Designing a minibinder against a phosphotyrosine protein phosphatase

Our target is a phosphotyrosine protein phosphatase I domain-containing protein.

Target sequence: MSGKTSVLFVCLGNICRSTMAEGTFRDLVKKEPAYQEKIGRIDSCGTGAYHVGDEPDDRTMSTLEANGITDYTHAARKFSPKDFDTFDYIFAMDKSNLSDLQRLQRQKPDSKAKVMLYGEYSGKGKAEVVTDPYYGGRDGFSKAYEQCMRFGKEFLKEIVDGEE

Starting binder sequence: GSSKSKKEKEKDLAEMKKILKELEEVEKEPNPNLKEIKKILKRGEKLLEKDPELKNEEGDGEFLYKVLRD

A model of the two together, with the target as the first chain:
């Protein structure tokens, strides 16, 4: 996979925020041949097994569909230590997700994966966390969508068009 | 009255702690029992429907709510 970058999105349950991030990122990559050349595997998972096997939350799917993303499917899965070997970037949705991943990564000191907040690619000079949709109701899912689209675009701009 | 409400609140807090402990134990298994997890999550959902203020309990309530919604 030299020259290709594999990306994993992580939240607690893998049904809301990380699936929003994955769905939007897959759509960004799908629409641009240059991104398809640079991006390898794209996936999402949860730090807990609470929803393993479940489809994304209906509100996540409704939000994606309302924005023209109609071909995304996913079954929730738990993060595995082997993910540190598979993915070049492992993006946490919030600081709690980040802390959990960093703790796990300390047990694999040779791992190549870069573990960080997705919102480090905020495009606004200050890192963000992906908005917890609970506090915004339907607006919260729209805000998470906007953030995920923006973070994905900024990341792709840096990885594909950026300099060393 | 208010004494019943206070006593019921204490029972609800205890049930919440029990649910979280059960989730912790089942989730730690190498191959977690998914049917058991869903049963415990259903109990958590019903508890929060019964006593919505539990989601505001720092730590436990916030975590239970996040597990059910994230």
């Amino acid at each position: 996979m030299s020259g290709k970058t594999s990306v994993l999105f992580v939240c607690l349950g893998n049904i809301c925020r990380s699936t929003m991030a994955e769905g939007t990122f897959r759509d960004l990559v799908k629409k641009e041949p240059a991104y398809q050349e640079k991006i390898g595997r794209i996936d999402s998972c949860g730090t807990g097994a609470y929803h393993v096997g479940d489809e994304p939350d209906d509100r996540t799917m409704s939000t994606l569909e309302a924005n023209g993303i109609t071909d995304y499917t996913h079954a929730a899965r738990k993060f595995s230590p082997k993910d540190f070997d598979t993915f070049d970037y492992i993006f946490a949705m919030d600081k709690s997700n980040l802390s959990d991943l960093q703790r796990l990564q300390r047990q694999k000191p040779d791992s190549k994966a870069k573990v960080m907040l997705y919102g480090e690619y905020s495009g606004k000079g200050k890192a963000e966390v992906v908005t917890d949709p609970y506090y915004g109701g339907r607006d919260g899912f729209s805000k998470a969508y906007e953030q995920c689209m923006r973070f994905g675009k900024e990341f792709l701009k840096e990885i594909v068009d950026g300099e060393e | 009255g208010s004494s019943k409400s206070k006593k019921e609140k204490e029972k609800d807090l205890a049930e919440m702690k029990k649910i979280l402990k059960e989730l912790e134990e089942v989730e730690k298994e190498p191959n977690p029992n998914l049917k058991e997890i869903k049963k415990i999550l259903k109990r958590g959902e019903k508890l929060l429907e019964k006593d919505p203020e539990l989601k505001n309990e720092e730590g436990d309530g916030e975590f239970l709510y996040k597990v059910l919604r994230d």

Every structure and every effect on binding described here comes from computation, with nothing measured at the bench.

We begin with L34Q, in the binder's second helix, which outperforms the starting design in silico. The start has no reliable placement on the target, whereas Gln34 rests against the target's Val52 and hydrogen-bonds to the backbone of Ala49 and Val52. An amide can pair with exposed backbone as leucine cannot, which probably helps locate the binder. This becomes the working design.

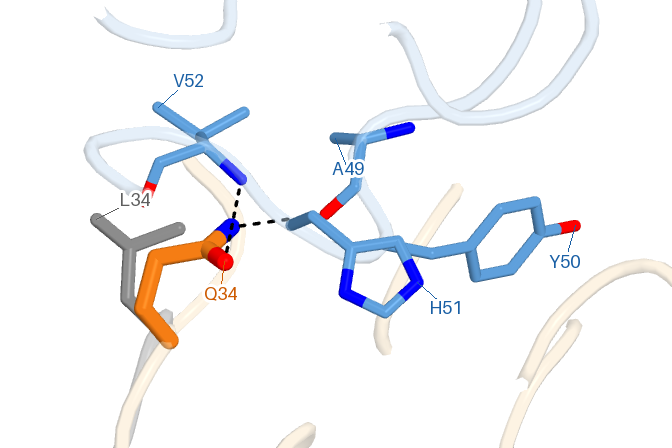
L34Q beside target Ala49, Tyr50, His51 and Val52, with the old side chain in gray, the new one in orange and target residues in blue. Dashes in these pictures mark polar contacts in a single prediction; a bond that most other predictions lack is treated as absent in the text.

Next comes E62Q+Y65L+K66R in the fourth helix, and it is expected to enhance affinity. Binder Gln62 reaches the target's Tyr135, where glutamate had no stable contact, and Leu65 lies against both target Tyr134 and Tyr135, where tyrosine met only Tyr134. Binder position 66 stays against target Leu12 and near the like-charged Arg17, but its salt bridge moves from Asp94 to Asp132. We cannot divide the credit here, and all three mutations go forward.

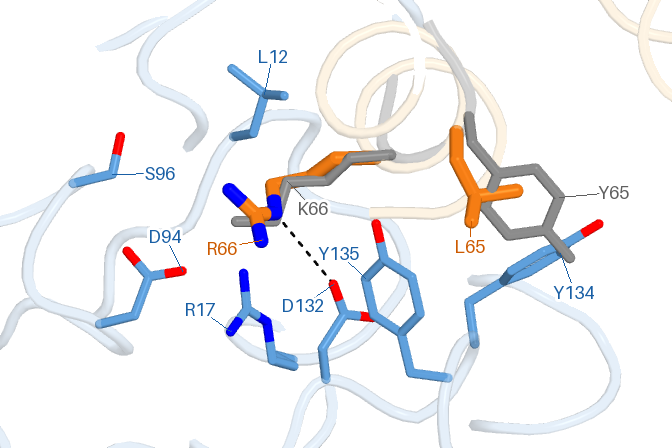
K66R and Y65L among target Leu12, Arg17, Asp94, Asp132, Tyr134 and Tyr135.

E27L+I37L+F63V underperforms badly in silico, leaving no trustworthy docked structure. The binder's Glu27 had made a salt bridge to target Lys78 and a hydrogen bond to the Ala49 backbone, neither of which a leucine side chain can supply. Binder Ile37 had leaned on target Tyr50, and Phe63 on Leu12. Any of these changes could be responsible, and we keep none.

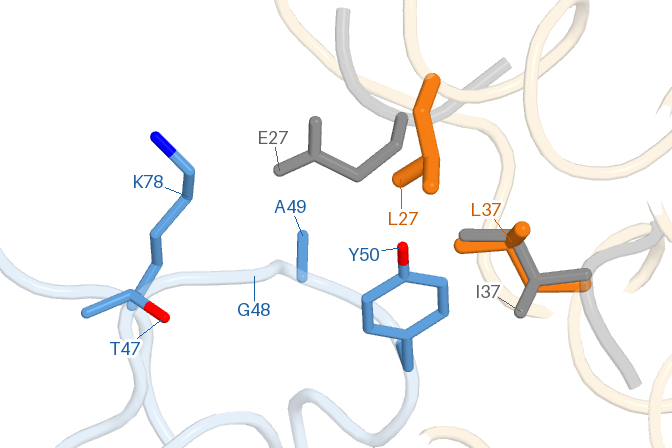
E27L and I37L near target Ala49, Tyr50 and Lys78.

With E24F+E27D+N33D+V67A, the prediction is enhanced affinity. In the first helix, the shorter Asp27 keeps the salt bridge and the Ala49 hydrogen bond, shifts its packing from target Ala49 to Gly48, and adds a hydrogen bond from its own backbone to Lys78. Binder Phe24 only grazes target Tyr50, and Asp33 makes no lasting contact. Binder Ala67 gives up valine's contact with target Leu12 but still meets Tyr50 and His51.

Elsewhere, binder Leu41 now reaches target Tyr50, and the backbones of Lys55 and Leu68 hydrogen-bond to target Tyr135 and His51, respectively, although binder Asp70 loses a backbone bond to target Gly13. The whole set enters the working design.

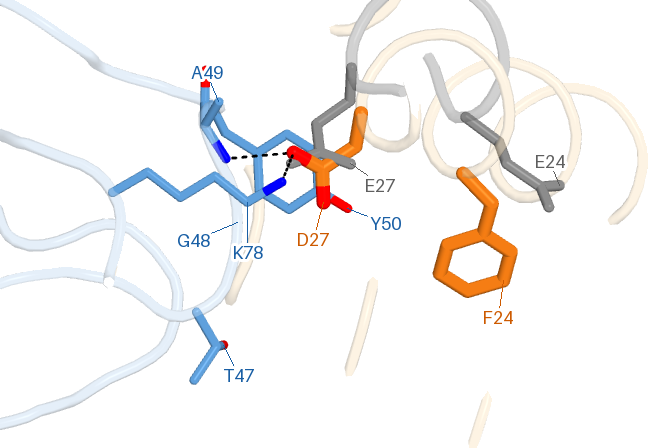
E27D and E24F beside target Gly48, Ala49, Tyr50 and Lys78.

E58K performs about the same in silico. Neither side chain at this binder loop position engages the target steadily, which may be why reversing the charge matters so little. Glu58 stays.

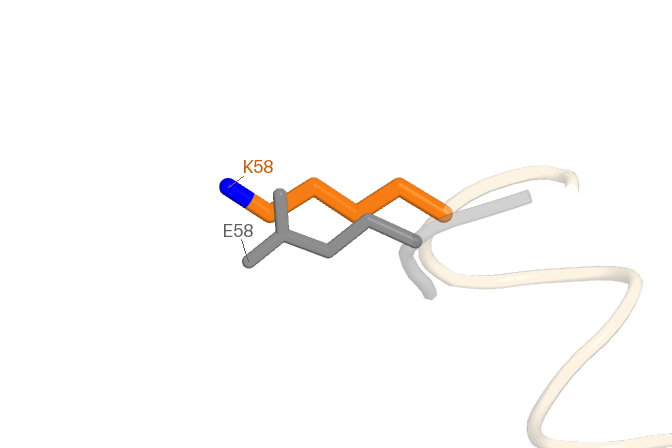
E58K, with no target residue near enough to draw.

M16A, in the first helix, is expected to reduce affinity sharply. Neither methionine nor alanine holds a contact with the target, so direct interactions do not explain this. Binder Phe63 loses target Tyr50 while Gln62 gains contact with Tyr135, hinting that methionine may support the arrangement of the binder's helices. We retain it.

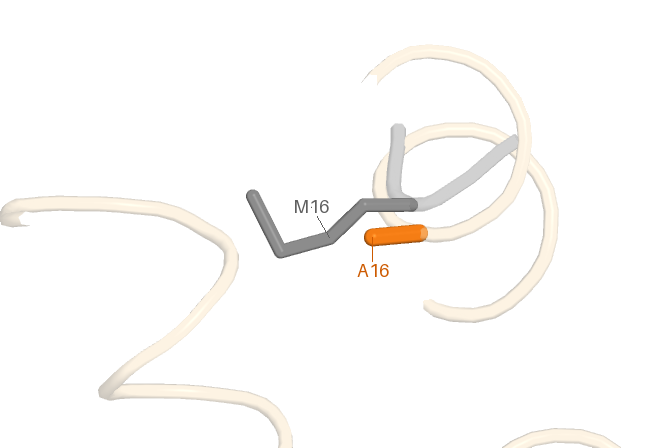
M16A, which has no target residue close enough to show.

Now A67V, which underperforms the working design by a wide margin in silico. Like alanine, valine touches target Tyr50 and hydrogen-bonds through its backbone to His51. Other contacts disappear, however: binder Asp27 with target Gly48, Lys55 with Tyr135, and Phe63 with Tyr50. The branched side chain plausibly keeps the binder from seating closely, so Ala67 remains.

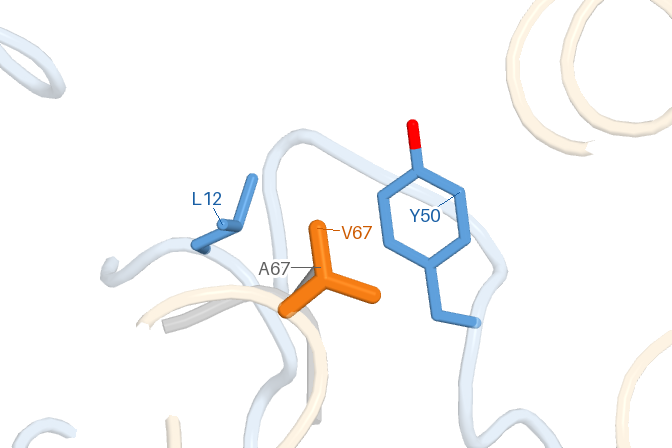
A67V next to target Leu12 and Tyr50.

For L41Q, the calculation predicts greatly reduced affinity. Leucine, on the binder's second helix, had rested against target Tyr50, and with glutamine the complex has no dependable arrangement. A polar amide seems a poor substitute for a hydrocarbon against this ring, and we discard it.

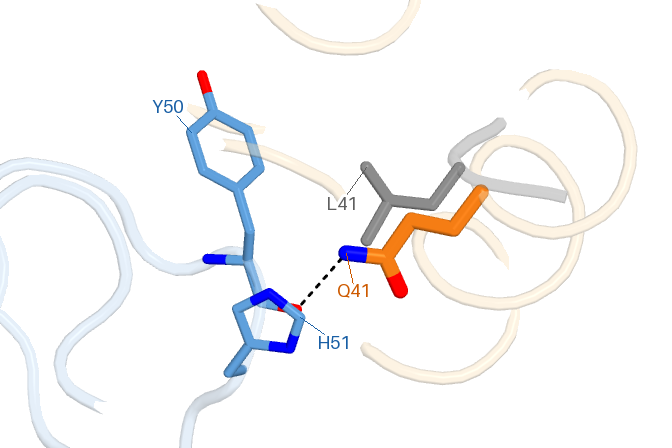
L41Q near target Tyr50 and His51.

R66K also underperforms heavily in silico, despite preserving the charge. In the working design, binder Arg66 now bridges both target Asp94 and Asp132 and lies against Leu12. Lysine holds Asp94 but loses Asp132 and Leu12, while still sitting near the target's positive Arg17, and binder Asp27 slips off target Gly48. Arginine's broad guanidinium group appears better able to span the acids, so it stays.

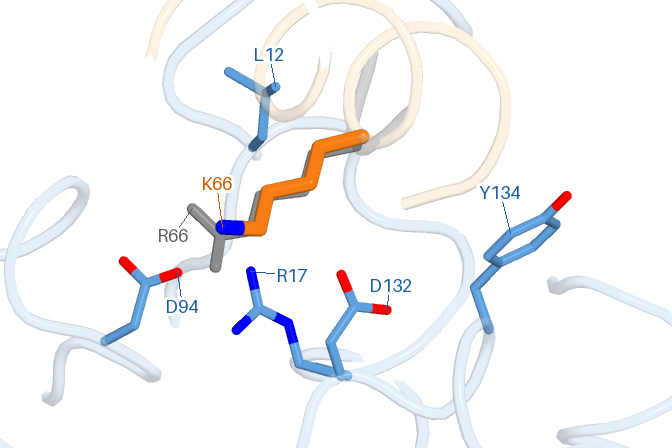
R66K among target Leu12, Arg17, Asp94, Asp132 and Tyr134.

R69Y, in the fourth helix, is expected to enhance affinity. Both side chains contact target Tyr134, but arginine also brings positive charge close to the target's Arg59. Tyrosine likely helps by removing that repulsion while offering an aromatic surface to Tyr134. It joins the working design.

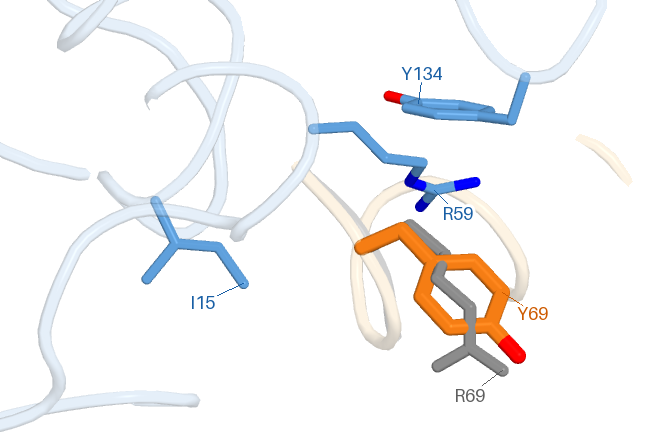
R69Y with target Ile15, Arg59 and Tyr134.

L23Y falls far below the working design in silico. Leucine, on the binder's first helix, sits against target Tyr50, whereas the tyrosine variant finds no convincing binding position. The larger ring may simply not fit, and we keep Leu23.

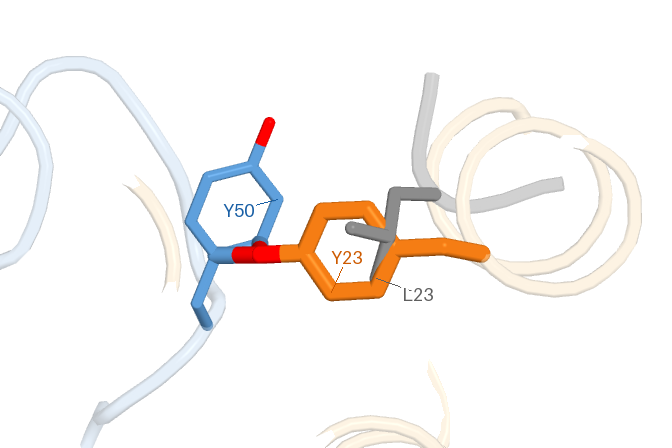
L23Y beside target Tyr50.

The combination D27E+Q34N+N56T is expected to reduce affinity. Binder Glu27 keeps the salt bridge to target Lys78 but loses the backbone hydrogen bond to it. Asn34, shorter than glutamine, merely brushes target Ala49 and Val52 without the hydrogen bonds, and binder position 56 only skims target Tyr135 either way. Binder Pro32 and Leu41 also lose target Ala49 and Tyr50, respectively. Side-chain length may matter here, but no mutation is isolated, and none is adopted.

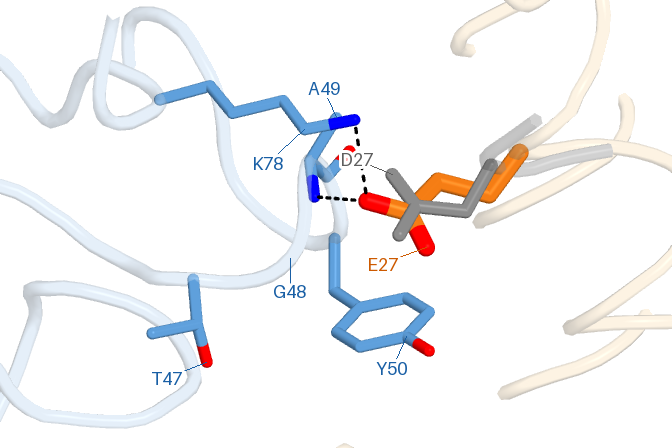
D27E near target Gly48, Ala49, Tyr50 and Lys78.

D27N+Q34R+K55L+L68I underperforms severely in silico. Binder Asn27 preserves the hydrogen bonds but, being neutral, forfeits the salt bridge to target Lys78. Arg34 gains a salt bridge to target Asp54 while losing the bond to Ala49. Binder Leu55 lets go of target Tyr135, though Ile68 keeps its backbone bond to His51. Binder Pro32 also leaves target Ala49, and Arg66 leaves Leu12 and Tyr134. The new salt bridge evidently cannot offset the combined changes, so the working design stands.

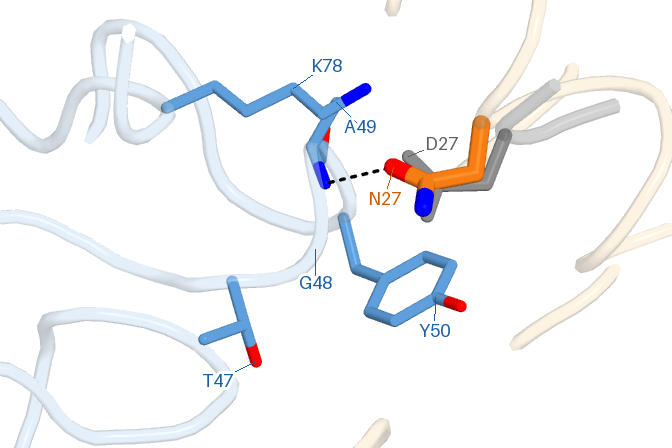
D27N alongside target Gly48, Ala49, Tyr50 and Lys78.

Reduced affinity is the expectation for L41I. Isoleucine makes only glancing contact with target Tyr50 and His51, and the hydrogen bonds from binder Gln34 to target Val52 and from binder Lys55 to target Tyr135 vanish. Taken with the glutamine result, this suggests that the site wants leucine's shape as well as its hydrophobicity. Leu41 stays.

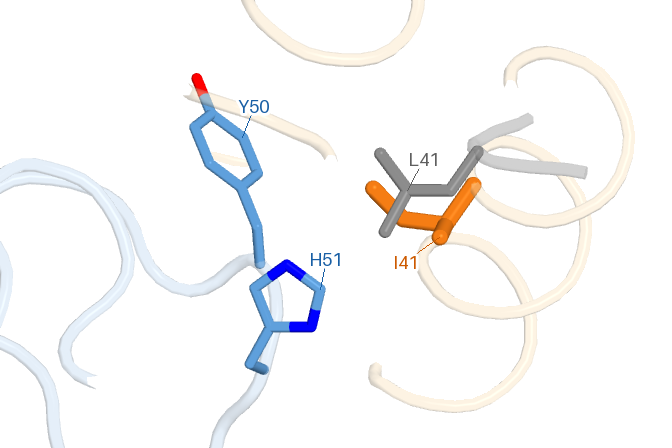
L41I next to target Tyr50 and His51.

D27V underperforms in silico. Valine still meets target Tyr50 but loses aspartate's interactions with Gly48, Ala49 and Lys78, while binder Leu41 comes off Tyr50 and Arg66 off Leu12. This single mutation supports the idea that Asp27 is a polar anchor, and we keep the aspartate.

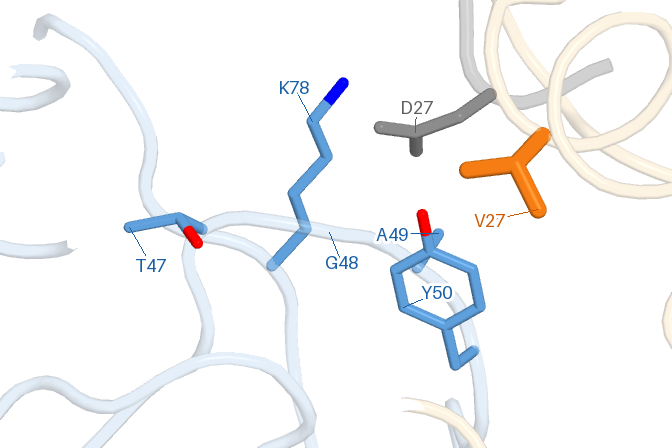
D27V near target Gly48, Ala49, Tyr50 and Lys78.

P32E+I37F+L41I+Q62N is expected to reduce affinity greatly, and no credible complex emerges. Binder Pro32 had rested on target Ala49, Ile37 and Leu41 on Tyr50, and Gln62 only lightly on Asp132 and Tyr135. L41I was already unfavorable alone, and phenylalanine may crowd Tyr50 further, but we cannot apportion the loss. The set is dropped.

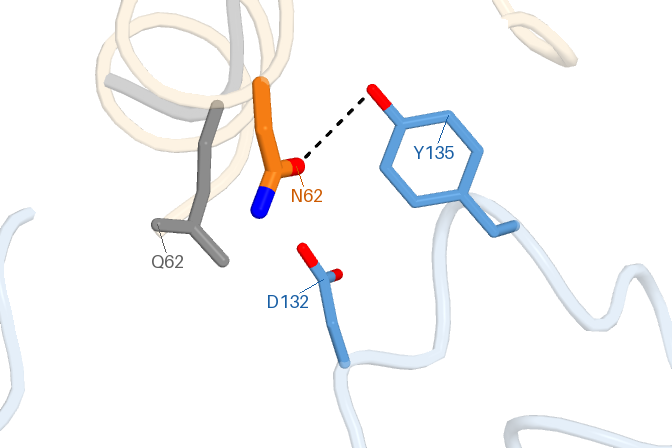
Q62N near target Asp132 and Tyr135.

L65V leaves predicted affinity essentially unchanged. Like leucine, binder Val65 lies against target Tyr134 and Tyr135, so this spot seems to accept either aliphatic shape. Leucine remains.

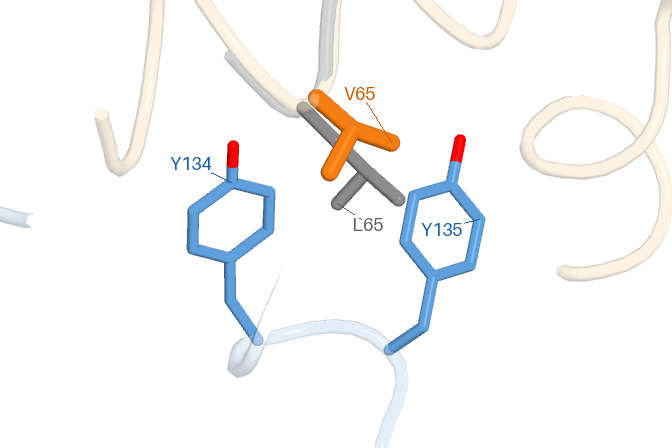
L65V against target Tyr134 and Tyr135.

F24Y is level with the working design in silico. Either ring on the binder just skims target Tyr50, and the added hydroxyl finds no partner on the target. We stay with Phe24.

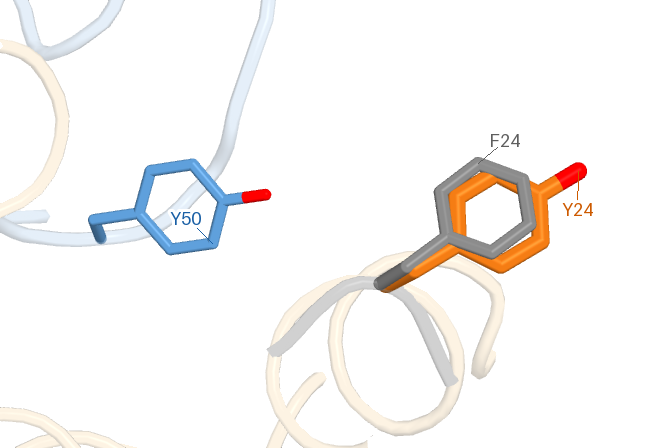
F24Y beside target Tyr50.

The best design overall is therefore the one reached with R69Y, carrying E24F+E27D+N33D+L34Q+E62Q+Y65L+K66R+V67A+R69Y. It far outperforms the start in silico, and its interface is predicted with confidence.

Final binder sequence: GSSKSKKEKEKDLAEMKKILKELFEVDKEPNPDQKEIKKILKRGEKLLEKDPELKNEEGDGQFLLRALYD

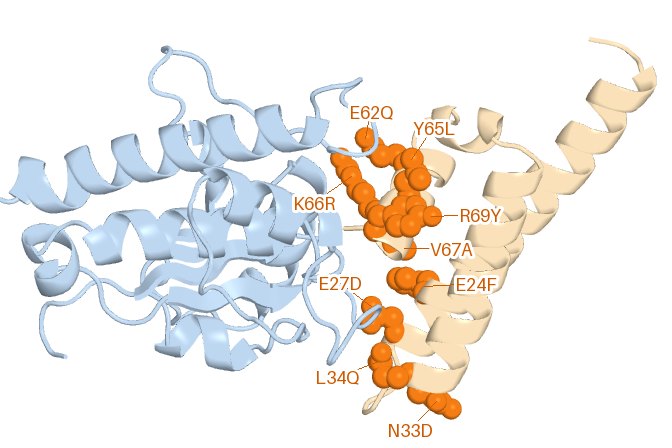
The whole final complex, with the target in pale blue, the binder in pale orange and side chains that differ from the start as orange spheres.

So what does this target want? The predictions favor a close-fitting hydrophobic cradle for its Tyr50, built from binder Leu23, Ile37, Leu41, Phe63 and a small Ala67. Around that, they favor polar groups matched to the same target loop: a short acid at binder position 27 for Lys78 and the Ala49 backbone, glutamine at 34 for the backbone of Ala49 and Val52, and backbone hydrogen bonds from 67 and 68 to His51.

Along the fourth helix, the models prefer arginine at binder position 66 for target Asp94 and Asp132, accept leucine or valine at 65 against Tyr134 and Tyr135, and favor neutral, aromatic tyrosine at 69. The binder's terminal Asp70 pairs with target Arg17 and hydrogen-bonds along the backbone from Leu12 to Arg17, while binder Lys38 pairs with target Asp54, though neither binder residue was varied.

The predictions argue against extra bulk at binder positions 23 and 67, a polar or beta-branched residue at 41, a hydrophobic one at 27, lysine at 66, and positive charge near the target's Arg59. They also favor keeping the binder's Met16, even though it has no steady contact with the target.